# Substitutions in a nanobody designed against a gammaproteobacterial endonuclease

The target is an endonuclease from Gammaproteobacteria.

Target sequence: MPAGYWSVYIILASDNSLYTGITTDIVRRWQQHCGAAGGARFFRGRKPKQLVYLEDADNRSSASRREAAIKKLTRKQKLILLSSSENRSHLWADKLLPAP

Starting nanobody, numbered sequentially along the chain: QVQLVESGGGLVQAGGSLRLSCTASGRTSGIDAMAWFRQAPGKERDRVSAIHSSLDFPWYHDSVKGRFTISRDNAKNTVYLQMNSLKPEDTAVYYCAAARGFFFPPEEYYAYWGQGTQVTVSS

The predicted pose of the binder on its target:
């Protein structure tokens, strides 16, 4: 994925809750959530367990709108999204292992 | 190395039921996604159902929804497929497949496959 392109993602946390975010660099953002500086407050007391959803967005504005739309979904609706053909999270699974 | 062993296939009359089992052995830690695929003679292999070890959200192909139920026993590293109201169109070799760290990857990302078990539904 080229640098500067936006992604909308969902992370399964250690307590099985779902976190939705946007980023231009999913590897760096994952590391931040795992304990590097700048991780979301959501991951205080929770650890990222698995990237379960990722889709491309053309720019920050469209990514933010999509993020907001996904945050309004129920848990069941988010889980349905994970089986969507738009889900590209599998391309990153071997690069986003949990920190030791 | 992970080995998958399917069981429970056989011959059954239309309207009948079968329960397939798939037991994973070897280095099974981190296997999160398991699925059943089937392939009839002369047809492409299709994903029938899928399940994740942590997400309570099984997936079913539309052709089996309401008739098949997938379940998982994490302690036994075993996945089950309960097949009810079987039809001749369900006749196929059924394969268990598994992937590490994926929920619902494309078929080519399933690294581990069983040998398959034949299901034959007679009219």
């Amino acid at each position: 994925m080229p640098a500067g392109y936006w992604s909308v993602y969902i992370i399964l946390a250690s307590d099985n809750s779902l976190y939705t975010g946007i980023t231009t660099d999913i590897v760096r953002r994952w590391q931040q959530h795992c304990g590097a500086a700048g991780g979301a407050r959501f991951f205080r007391g929770r650890k990222p367990k698995q990237l379960v959803y990722l889709e491309d967005a053309d720019n920050r504005s469209s990514a933010s709108r999509r993020e907001a739309a996904i945050k309004k979904l129920t848990r069941k609706q988010k889980l349905i999204l994970l089986s969507s053909s738009e889900n590209r999270s599998h391309l990153w699974a071997d690069k986003l292992l949990p920190a030791p | 190395q992970v080995q998958l062993v399917e069981s429970g296939g056989g011959l059954v009359q239309a309207g009948g039921s079968l329960r397939l089992s798939c037991t994973a052995s070897g280095r099974t830690s981190g296997i999160d996604a398991m699925a059943w695929f089937r392939q009839a003679p002369g047809k492409e292999r299709d994903r029938v159902s899928a399940i994740h070890s942590s997400l309570d959200f099984p997936w079913y192909h539309d052709s089996v929804k309401g008739r098949f139920t997938i379940s998982r026993d994490n302690a036994k590293n075993t996945v089950y497929l309960q097949m009810n109201s079987l039809k001749p169109e369900d006749t196929a070799v059924y394969y268990c497949a598994a992937a590490r760290g994926f929920f619902f990857p494309p078929e080519e990302y399933y690294a581990y496959w069983g040998q398959g078990t034949q299901v034959t539904v007679s009219s």

All structures and binding effects described here are computed, and none has been measured.

## Trial 1. P106I

Pro106, in the binder's CDR3, rests against His90 in a target helix. With P106I, the design is a far poorer predicted binder, and the model cannot place it reliably on the target. Proline restricts the backbone, so its loss may disturb the shape of the loop.

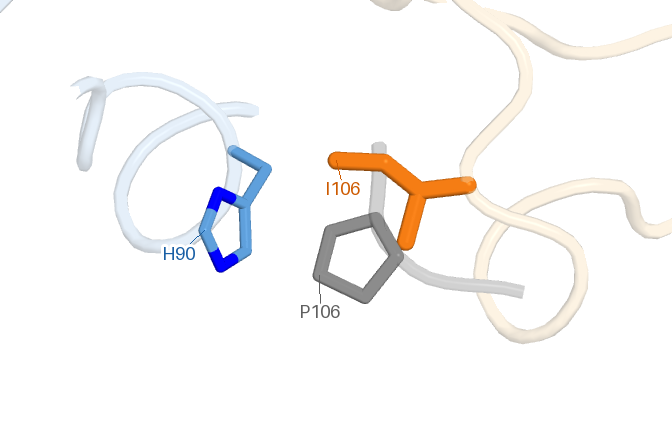
P106I beside target His90, with the old side chain in gray, the new one in orange and target residues in blue. These views use one predicted model apiece and draw its polar contacts as dashes; the text counts only contacts that most of the models share.

## Trial 2. H52I, G101K, Y109Q

His52 in CDR2 and the backbone of Gly101 in CDR3 both hydrogen-bond to target Gln50, while CDR3's Tyr109 lies against target His90. Substituting all three is expected to reduce affinity greatly. No dependable binding mode emerges, and the individual effects cannot be separated.

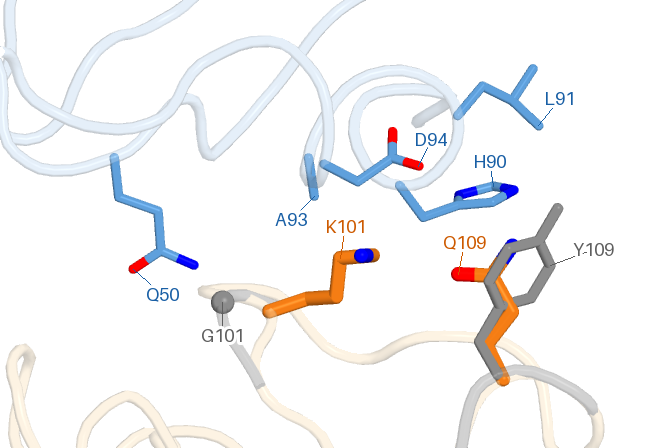
G101K and Y109Q, overlaid on the earlier pose, with target Gln50, His90 and Asp94.

## Trial 3. H52I, F102H

These substitutions replace His52, hydrogen-bonded to target Gln50, and CDR3's Phe102, which contacts target His90 and Ala93. The variant is predicted to bind better and becomes the baseline.

Ile52 makes no consistent contact, and His102 keeps only target His90. Nearby in CDR2, Leu55 gains contact with target Asn16, Trp59 touches and hydrogen-bonds to target Ser83, and Ser54 loses its bond to target Lys49. The benefit may come from this resettling of the interface, but it cannot be assigned to either substitution.

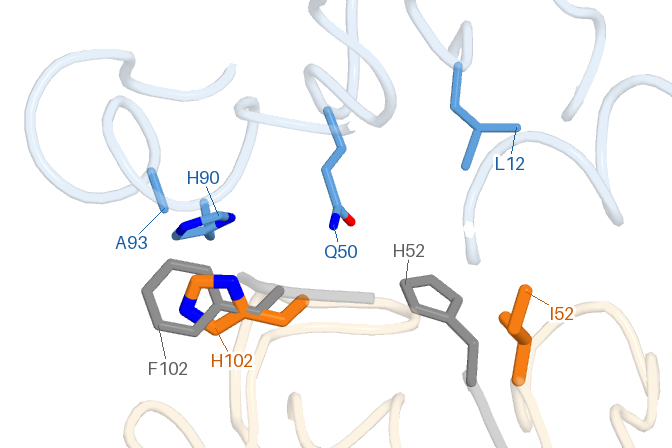
F102H and H52I with target Leu12, Gln50, His90 and Ala93.

## Trial 4. Y109Q

Y109Q exchanges the aromatic ring lying against target His90 for a flexible amide. The modelled interaction gets weaker, so tyrosine stays. Gln109 still reaches that histidine, but binder Leu55 loses contact with target Leu79. In this background, the ring may help seat the nanobody.

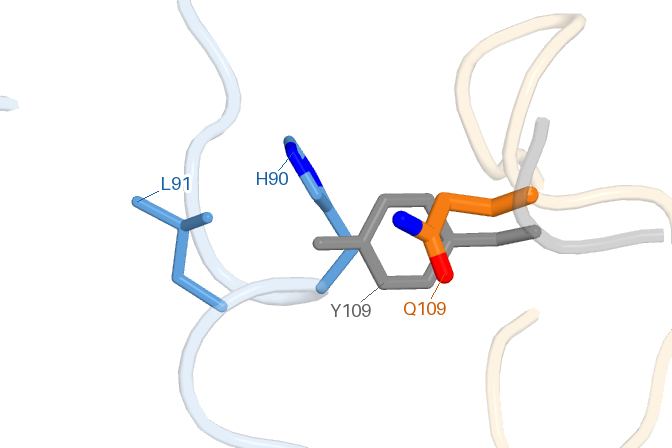
Y109Q with target His90 and Leu91.

## Trial 5. G101S, F104Y, Y109I

In CDR3, Gly101 bonds through its backbone to target Gln50, Phe104 covers target Leu82 and Ser83, and Tyr109 meets target His90. The triple substitution is predicted to be very harmful and leaves the docking uncertain. An added hydroxyl at 101 or 104, or the missing ring at 109, could each be responsible.

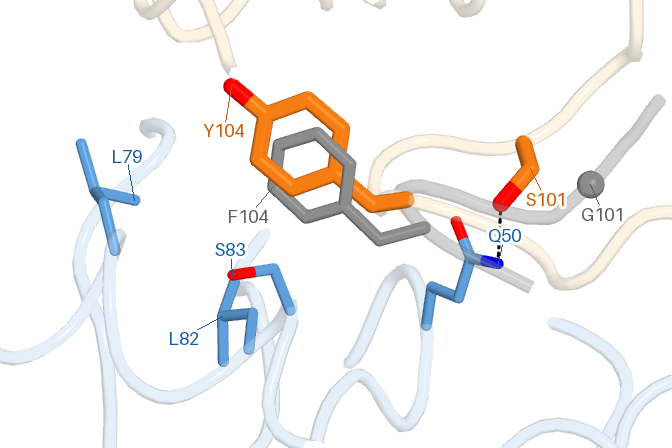
F104Y and G101S with target Gln50, Leu79, Leu82 and Ser83.

## Trial 6. L55I, G101S

Binder Leu55 sits against target Asn16 and Leu79, and binder Gly101 makes the backbone bond to target Gln50. With both substituted, the nanobody is predicted to bind much worse, with no well-defined orientation. Isoleucine branches closer to the backbone than leucine and might fit poorly, although G101S is an equally plausible cause.

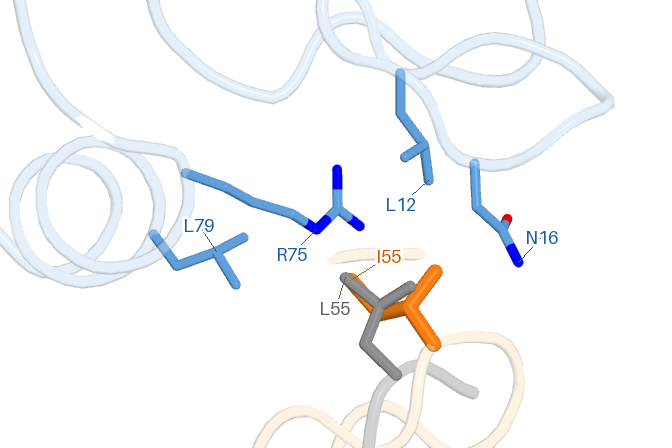
L55I with target Leu12, Asn16, Arg75 and Leu79.

## Trial 7. W59L, G101E, F104Y

Binder Trp59 touches and hydrogen-bonds to target Ser83, Gly101 bonds to target Gln50, and Phe104 contacts target Leu82 and Ser83. A large drop in affinity is expected from substituting them together, and the complex is no longer modelled with confidence. Leucine cannot supply the indole's hydrogen bond, but the new charge and hydroxyl may also contribute.

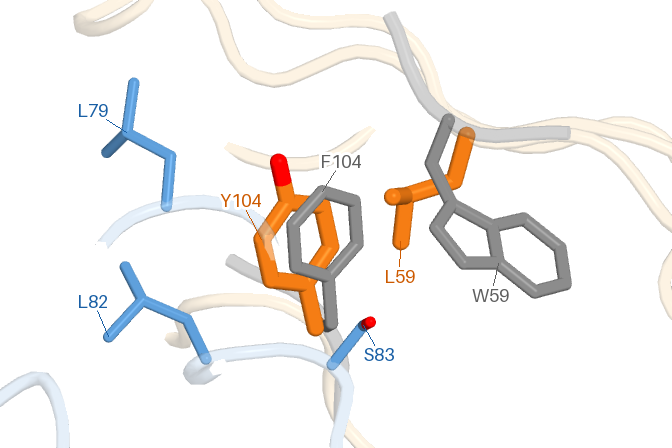
F104Y and W59L with target Leu79, Leu82 and Ser83.

## Trial 8. F57V, F103L

Two binder rings give way to smaller aliphatic side chains. Phe57 in CDR2 spans the target's helical Lys76, Leu79 and Ile80, while Phe103 in CDR3 contacts target Leu12, Gln50, Val52 and Leu82. The result is a much poorer predicted binder whose placement is unresolved. Lost nonpolar coverage at either site could account for this.

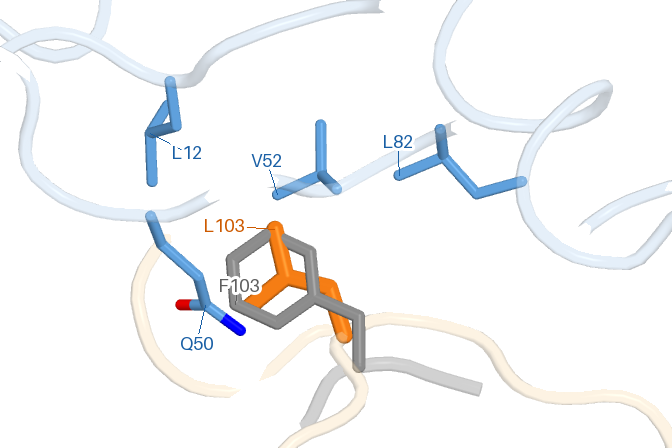
F103L with target Leu12, Gln50, Val52 and Leu82.

## Trial 9. S54G, F103L, P106S

Binder Ser54 only grazes target Asn16, Phe103 lies among target Leu12, Gln50, Val52 and Leu82, and Pro106 adjoins target His90. The modelled interaction becomes far weaker with these substitutions, and no reliable complex is obtained. Adding glycine and removing proline may make CDR2 and CDR3 too flexible, though the effect of F103L is not separated here.

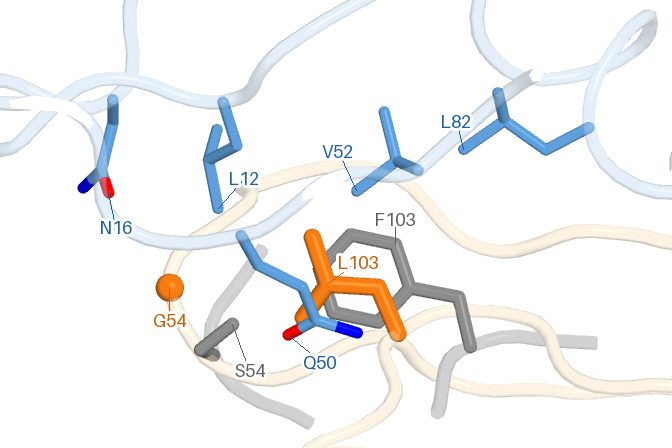
F103L and S54G with target Leu12, Asn16, Gln50, Val52 and Leu82.

## Trial 10. F103L

F103L alone replaces the ring that contacts target Leu12, Gln50, Val52 and Leu82. It is expected to enhance affinity and is carried forward.

Leu103 retains target Val52 and Leu82. Binder Trp59 trades its interactions with target Ser83 for contact with Ile80, and binder Arg47 now hydrogen-bonds to that serine. Binder Phe104 also gains target Ile80, which binder Phe57 loses. The smaller hydrophobic residue probably lets its neighbors settle differently along the helix. This result points to F57V in trial 8, and to S54G or P106S in trial 9, as the likely liabilities.

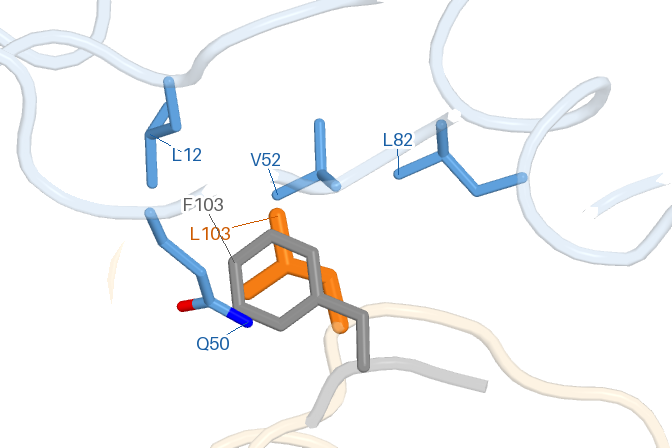
F103L with target Leu12, Gln50, Val52 and Leu82.

## Trial 11. G101K, H102L

Binder Gly101 holds target Gln50 through its backbone, and His102 now only brushes target Gln50 and His90. The paired substitutions are predicted to be harmless but bring no gain, so the baseline stands.

Lys101 preserves the backbone bond, and Leu102 rests on target His90. Binder Leu55 shifts from target Leu79 to Leu12, Phe57 takes over target Ile80 from Trp59, and Trp59 replaces Arg47 in bonding to target Ser83. These exchanges appear to offset one another.

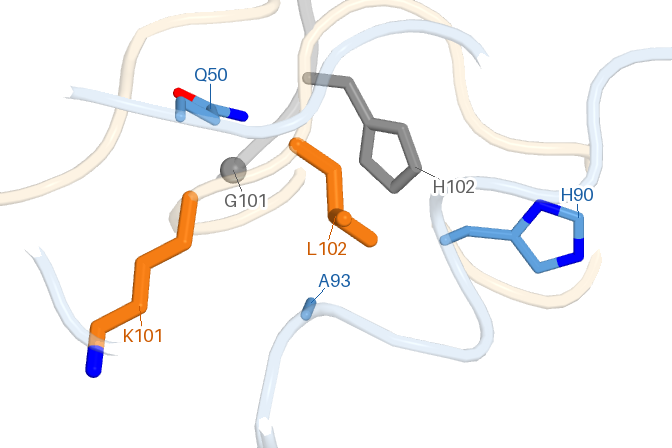
H102L and G101K with target Gln50, His90 and Ala93.

## Trial 12. I52Y, H102R, Y109S

In the baseline, binder Ile52 contacts target Leu79, His102 lightly touches target Gln50 and His90, and Tyr109 both lies against and hydrogen-bonds to target His90. The triple variant is predicted to bind far worse and has no trustworthy docked arrangement. Serine may be too short to reach that histidine, while the bulkier tyrosine and arginine could crowd the interface.

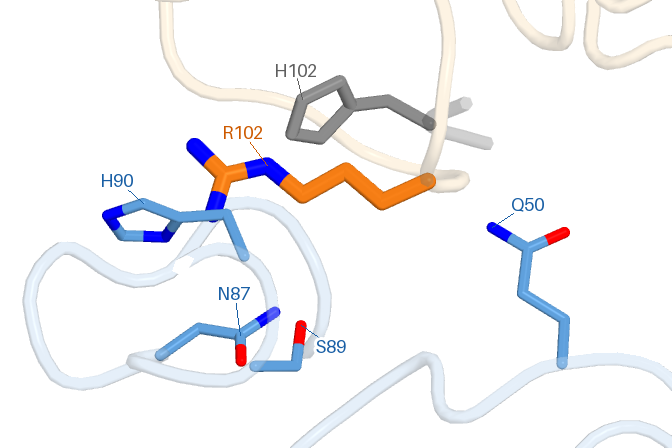
H102R, overlaid on the earlier pose, with target Gln50, Asn87, Ser89 and His90.

## Trial 13. A33G, P58T, Y109Q

Neither Ala33 in CDR1 nor Pro58 in CDR2 touches the target consistently, whereas Tyr109 contacts and hydrogen-bonds to target His90. Together the substitutions give a better predicted binder, which becomes the baseline.

Gly33 still makes no lasting contact, and Gln109 preserves both interactions with target His90. Thr58 forms a backbone hydrogen bond to target Lys76, and adjacent Phe57 regains target Ile80. Removing proline may free CDR2 to approach the helix. No substitution is isolated, but since Y109Q alone was unfavorable in trial 4, its effect may be outweighed here or depend on the background.

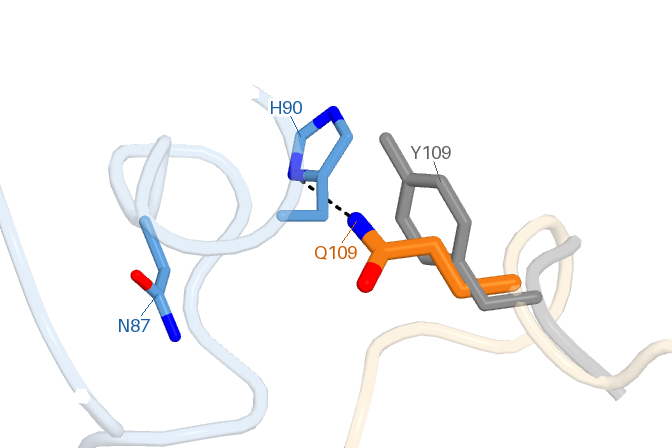
Y109Q with target Asn87 and His90.

## Trial 14. G101K

G101K adds a long, positively charged side chain where glycine's backbone bonds to target Gln50. Predicted affinity is essentially unchanged, and glycine is kept. Lys101 retains the bond, touches target Ala93 and forms a salt bridge with target Asp94. The cost of desolvating and ordering the lysine may cancel these additions.

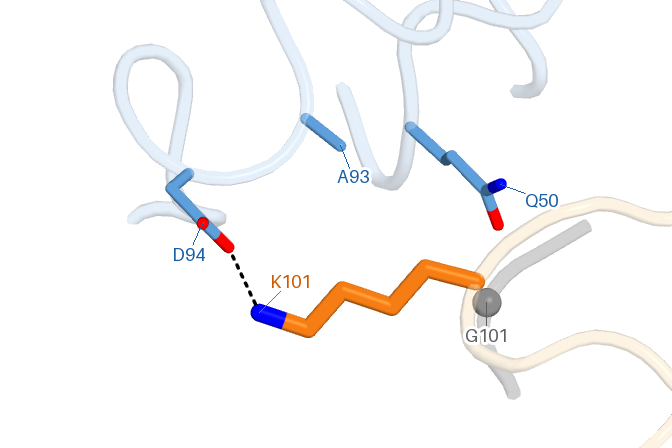
G101K with target Gln50, Ala93 and Asp94.

## Trial 15. F104N, P106A

Binder Phe104 now covers target Ile80 and Ser83 and shares a backbone-to-backbone hydrogen bond with the serine, which binder Pro106 also touches. This pair of substitutions is expected to reduce affinity sharply, and the binding mode becomes uncertain. Asparagine offers little nonpolar surface and alanine lacks proline's rigidity, so either could unseat the loop.

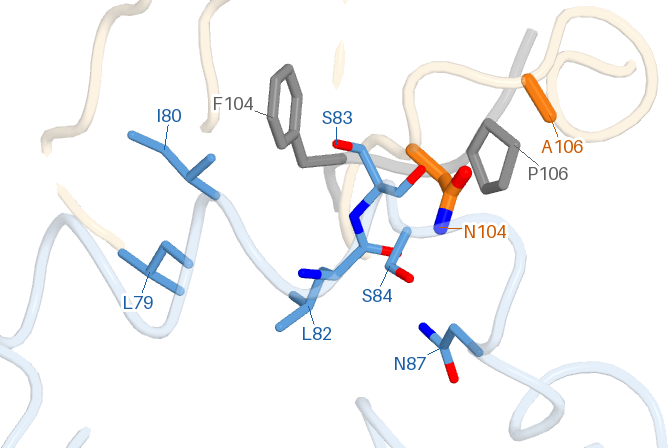
F104N and P106A, overlaid on the earlier pose, with target Ile80, Leu82, Ser83 and Asn87.

## Trial 16. F57Y, F104E, Q109R

Binder Phe57 lies across target Lys76, Leu79 and Ile80, Phe104 contacts target Ile80 and Ser83, and Gln109 hydrogen-bonds to target His90. The modelled interaction is much weaker after all three substitutions, with no convincing placement. A carboxylate beside target Ile80 is a plausible cause, but the other changes are not tested separately.

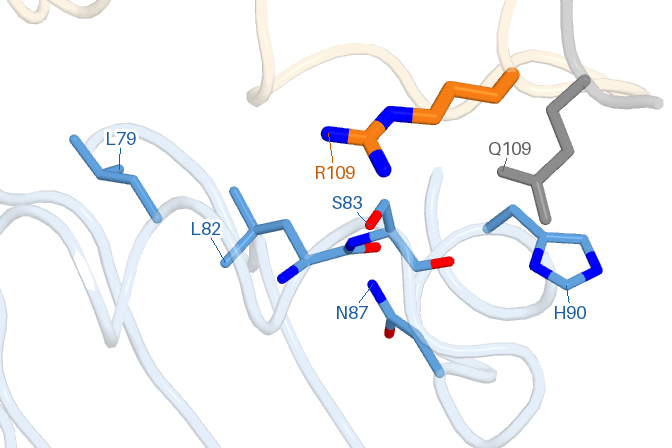
Q109R, overlaid on the earlier pose, with target Leu82, Ser83, Asn87 and His90.

## Trial 17. G101S, F104Y, Q109T

These substitutions affect CDR3's backbone bond to target Gln50 (Gly101), its ring against target Ile80 and Ser83 (Phe104), and its amide at target His90 (Gln109). The combination is predicted to be severely harmful, and the model finds no reliable fit. Threonine may fall short of the histidine. G101S and F104Y again accompany a large loss, though neither is tried alone.

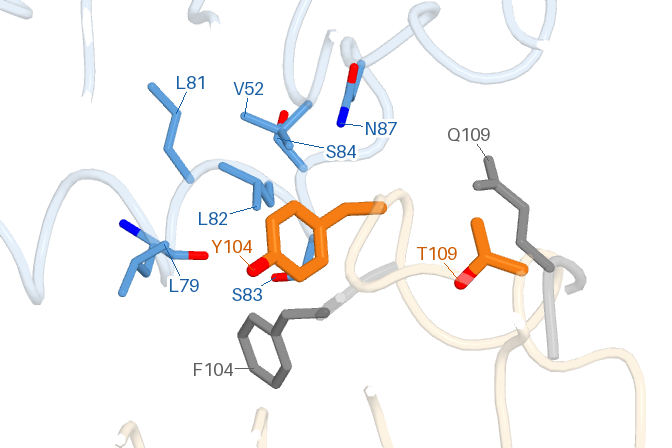
F104Y and Q109T, overlaid on the earlier pose, with target Leu79, Leu82, Ser83 and Asn87.

## Trial 18. L103M, F104E, P106N

Along CDR3, Leu103 contacts target Leu82, Phe104 meets target Ile80 and Ser83, and Pro106 touches that same serine. Substituting all three yields a far poorer predicted binder with an ill-defined position. The loop probably becomes too polar and flexible for this largely hydrophobic surface.

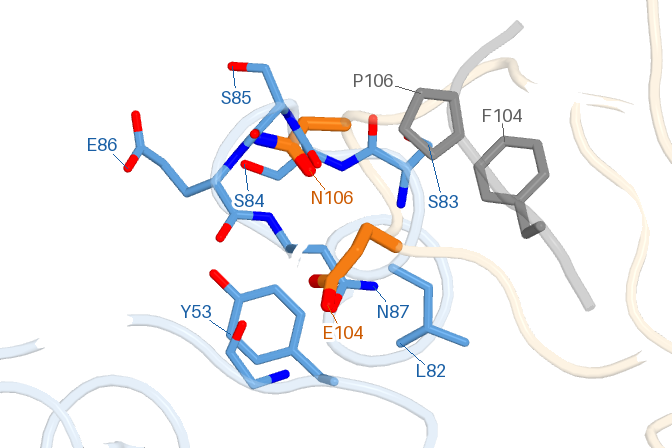
F104E and P106N, overlaid on the earlier pose, with target Leu82, Ser83, Ser84 and Asn87.

## Trial 19. F104M

F104M puts a flexible nonpolar chain in place of the ring covering target Ile80 and Ser83. The variant is predicted to bind worse and is not adopted. Met104 keeps target Ile80 and the backbone bond to Ser83 but no longer nestles against the serine, and binder Phe57 loses target Ile80. The ring's shape therefore seems to matter as well as its hydrophobicity.

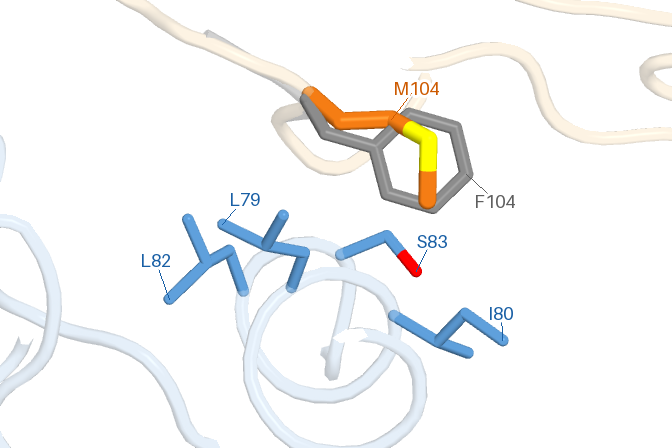
F104M with target Leu79, Ile80, Leu82 and Ser83.

## Final design and what the target favors

The best design is the baseline from trial 13, carrying A33G, H52I, P58T, F102H, F103L and Y109Q. It is predicted to bind far better than the starting nanobody, and its interface is modelled with confidence.

Final sequence: QVQLVESGGGLVQAGGSLRLSCTASGRTSGIDGMAWFRQAPGKERDRVSAIISSLDFTWYHDSVKGRFTISRDNAKNTVYLQMNSLKPEDTAVYYCAAARGHLFPPEEQYAYWGQGTQVTVSS

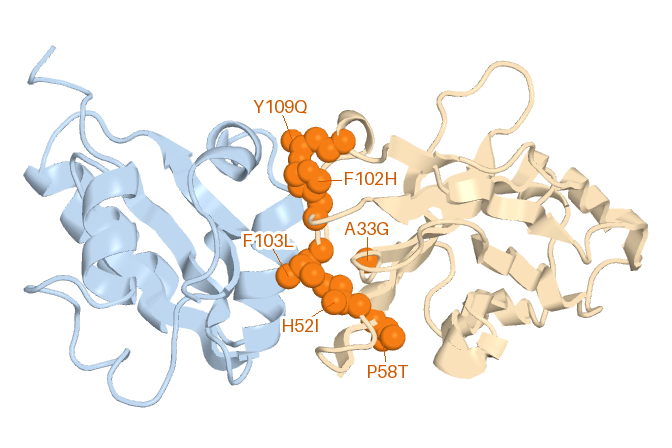
The final complex, with the target in pale blue, the binder in pale orange and side chains that differ from the start as orange spheres.

The predictions favor nonpolar coverage of the target helix running through Lys76, Leu79, Ile80, Leu82 and Ser83. CDR2 provides this with Leu55 against target Leu12, Asn16 and Leu79, Phe57 across target Lys76, Leu79 and Ile80, and Trp59 on target Ile80. In CDR3, single substitutions favor leucine over phenylalanine at 103, against target Leu82. They also favor phenylalanine over methionine at 104 and proline over isoleucine at 106, both of which end up beside target Ser83.

Backbone hydrogen bonds join binder Thr58 to target Lys76, Gly101 to target Gln50, and Phe104 to target Ser83. Target His90 is met by binder His102 and Gln109. At 109, the models support a side chain long enough to hydrogen-bond to it, with the merit of glutamine over tyrosine uncertain. Position 101 tolerates lysine, but its salt bridge brings no predicted gain.

The predictions argue most clearly against replacing binder Pro106 or Phe104. They also caution against shrinking Phe57, placing serine or glutamate at 101, and shortening residue 109, although those changes are seen only in combinations.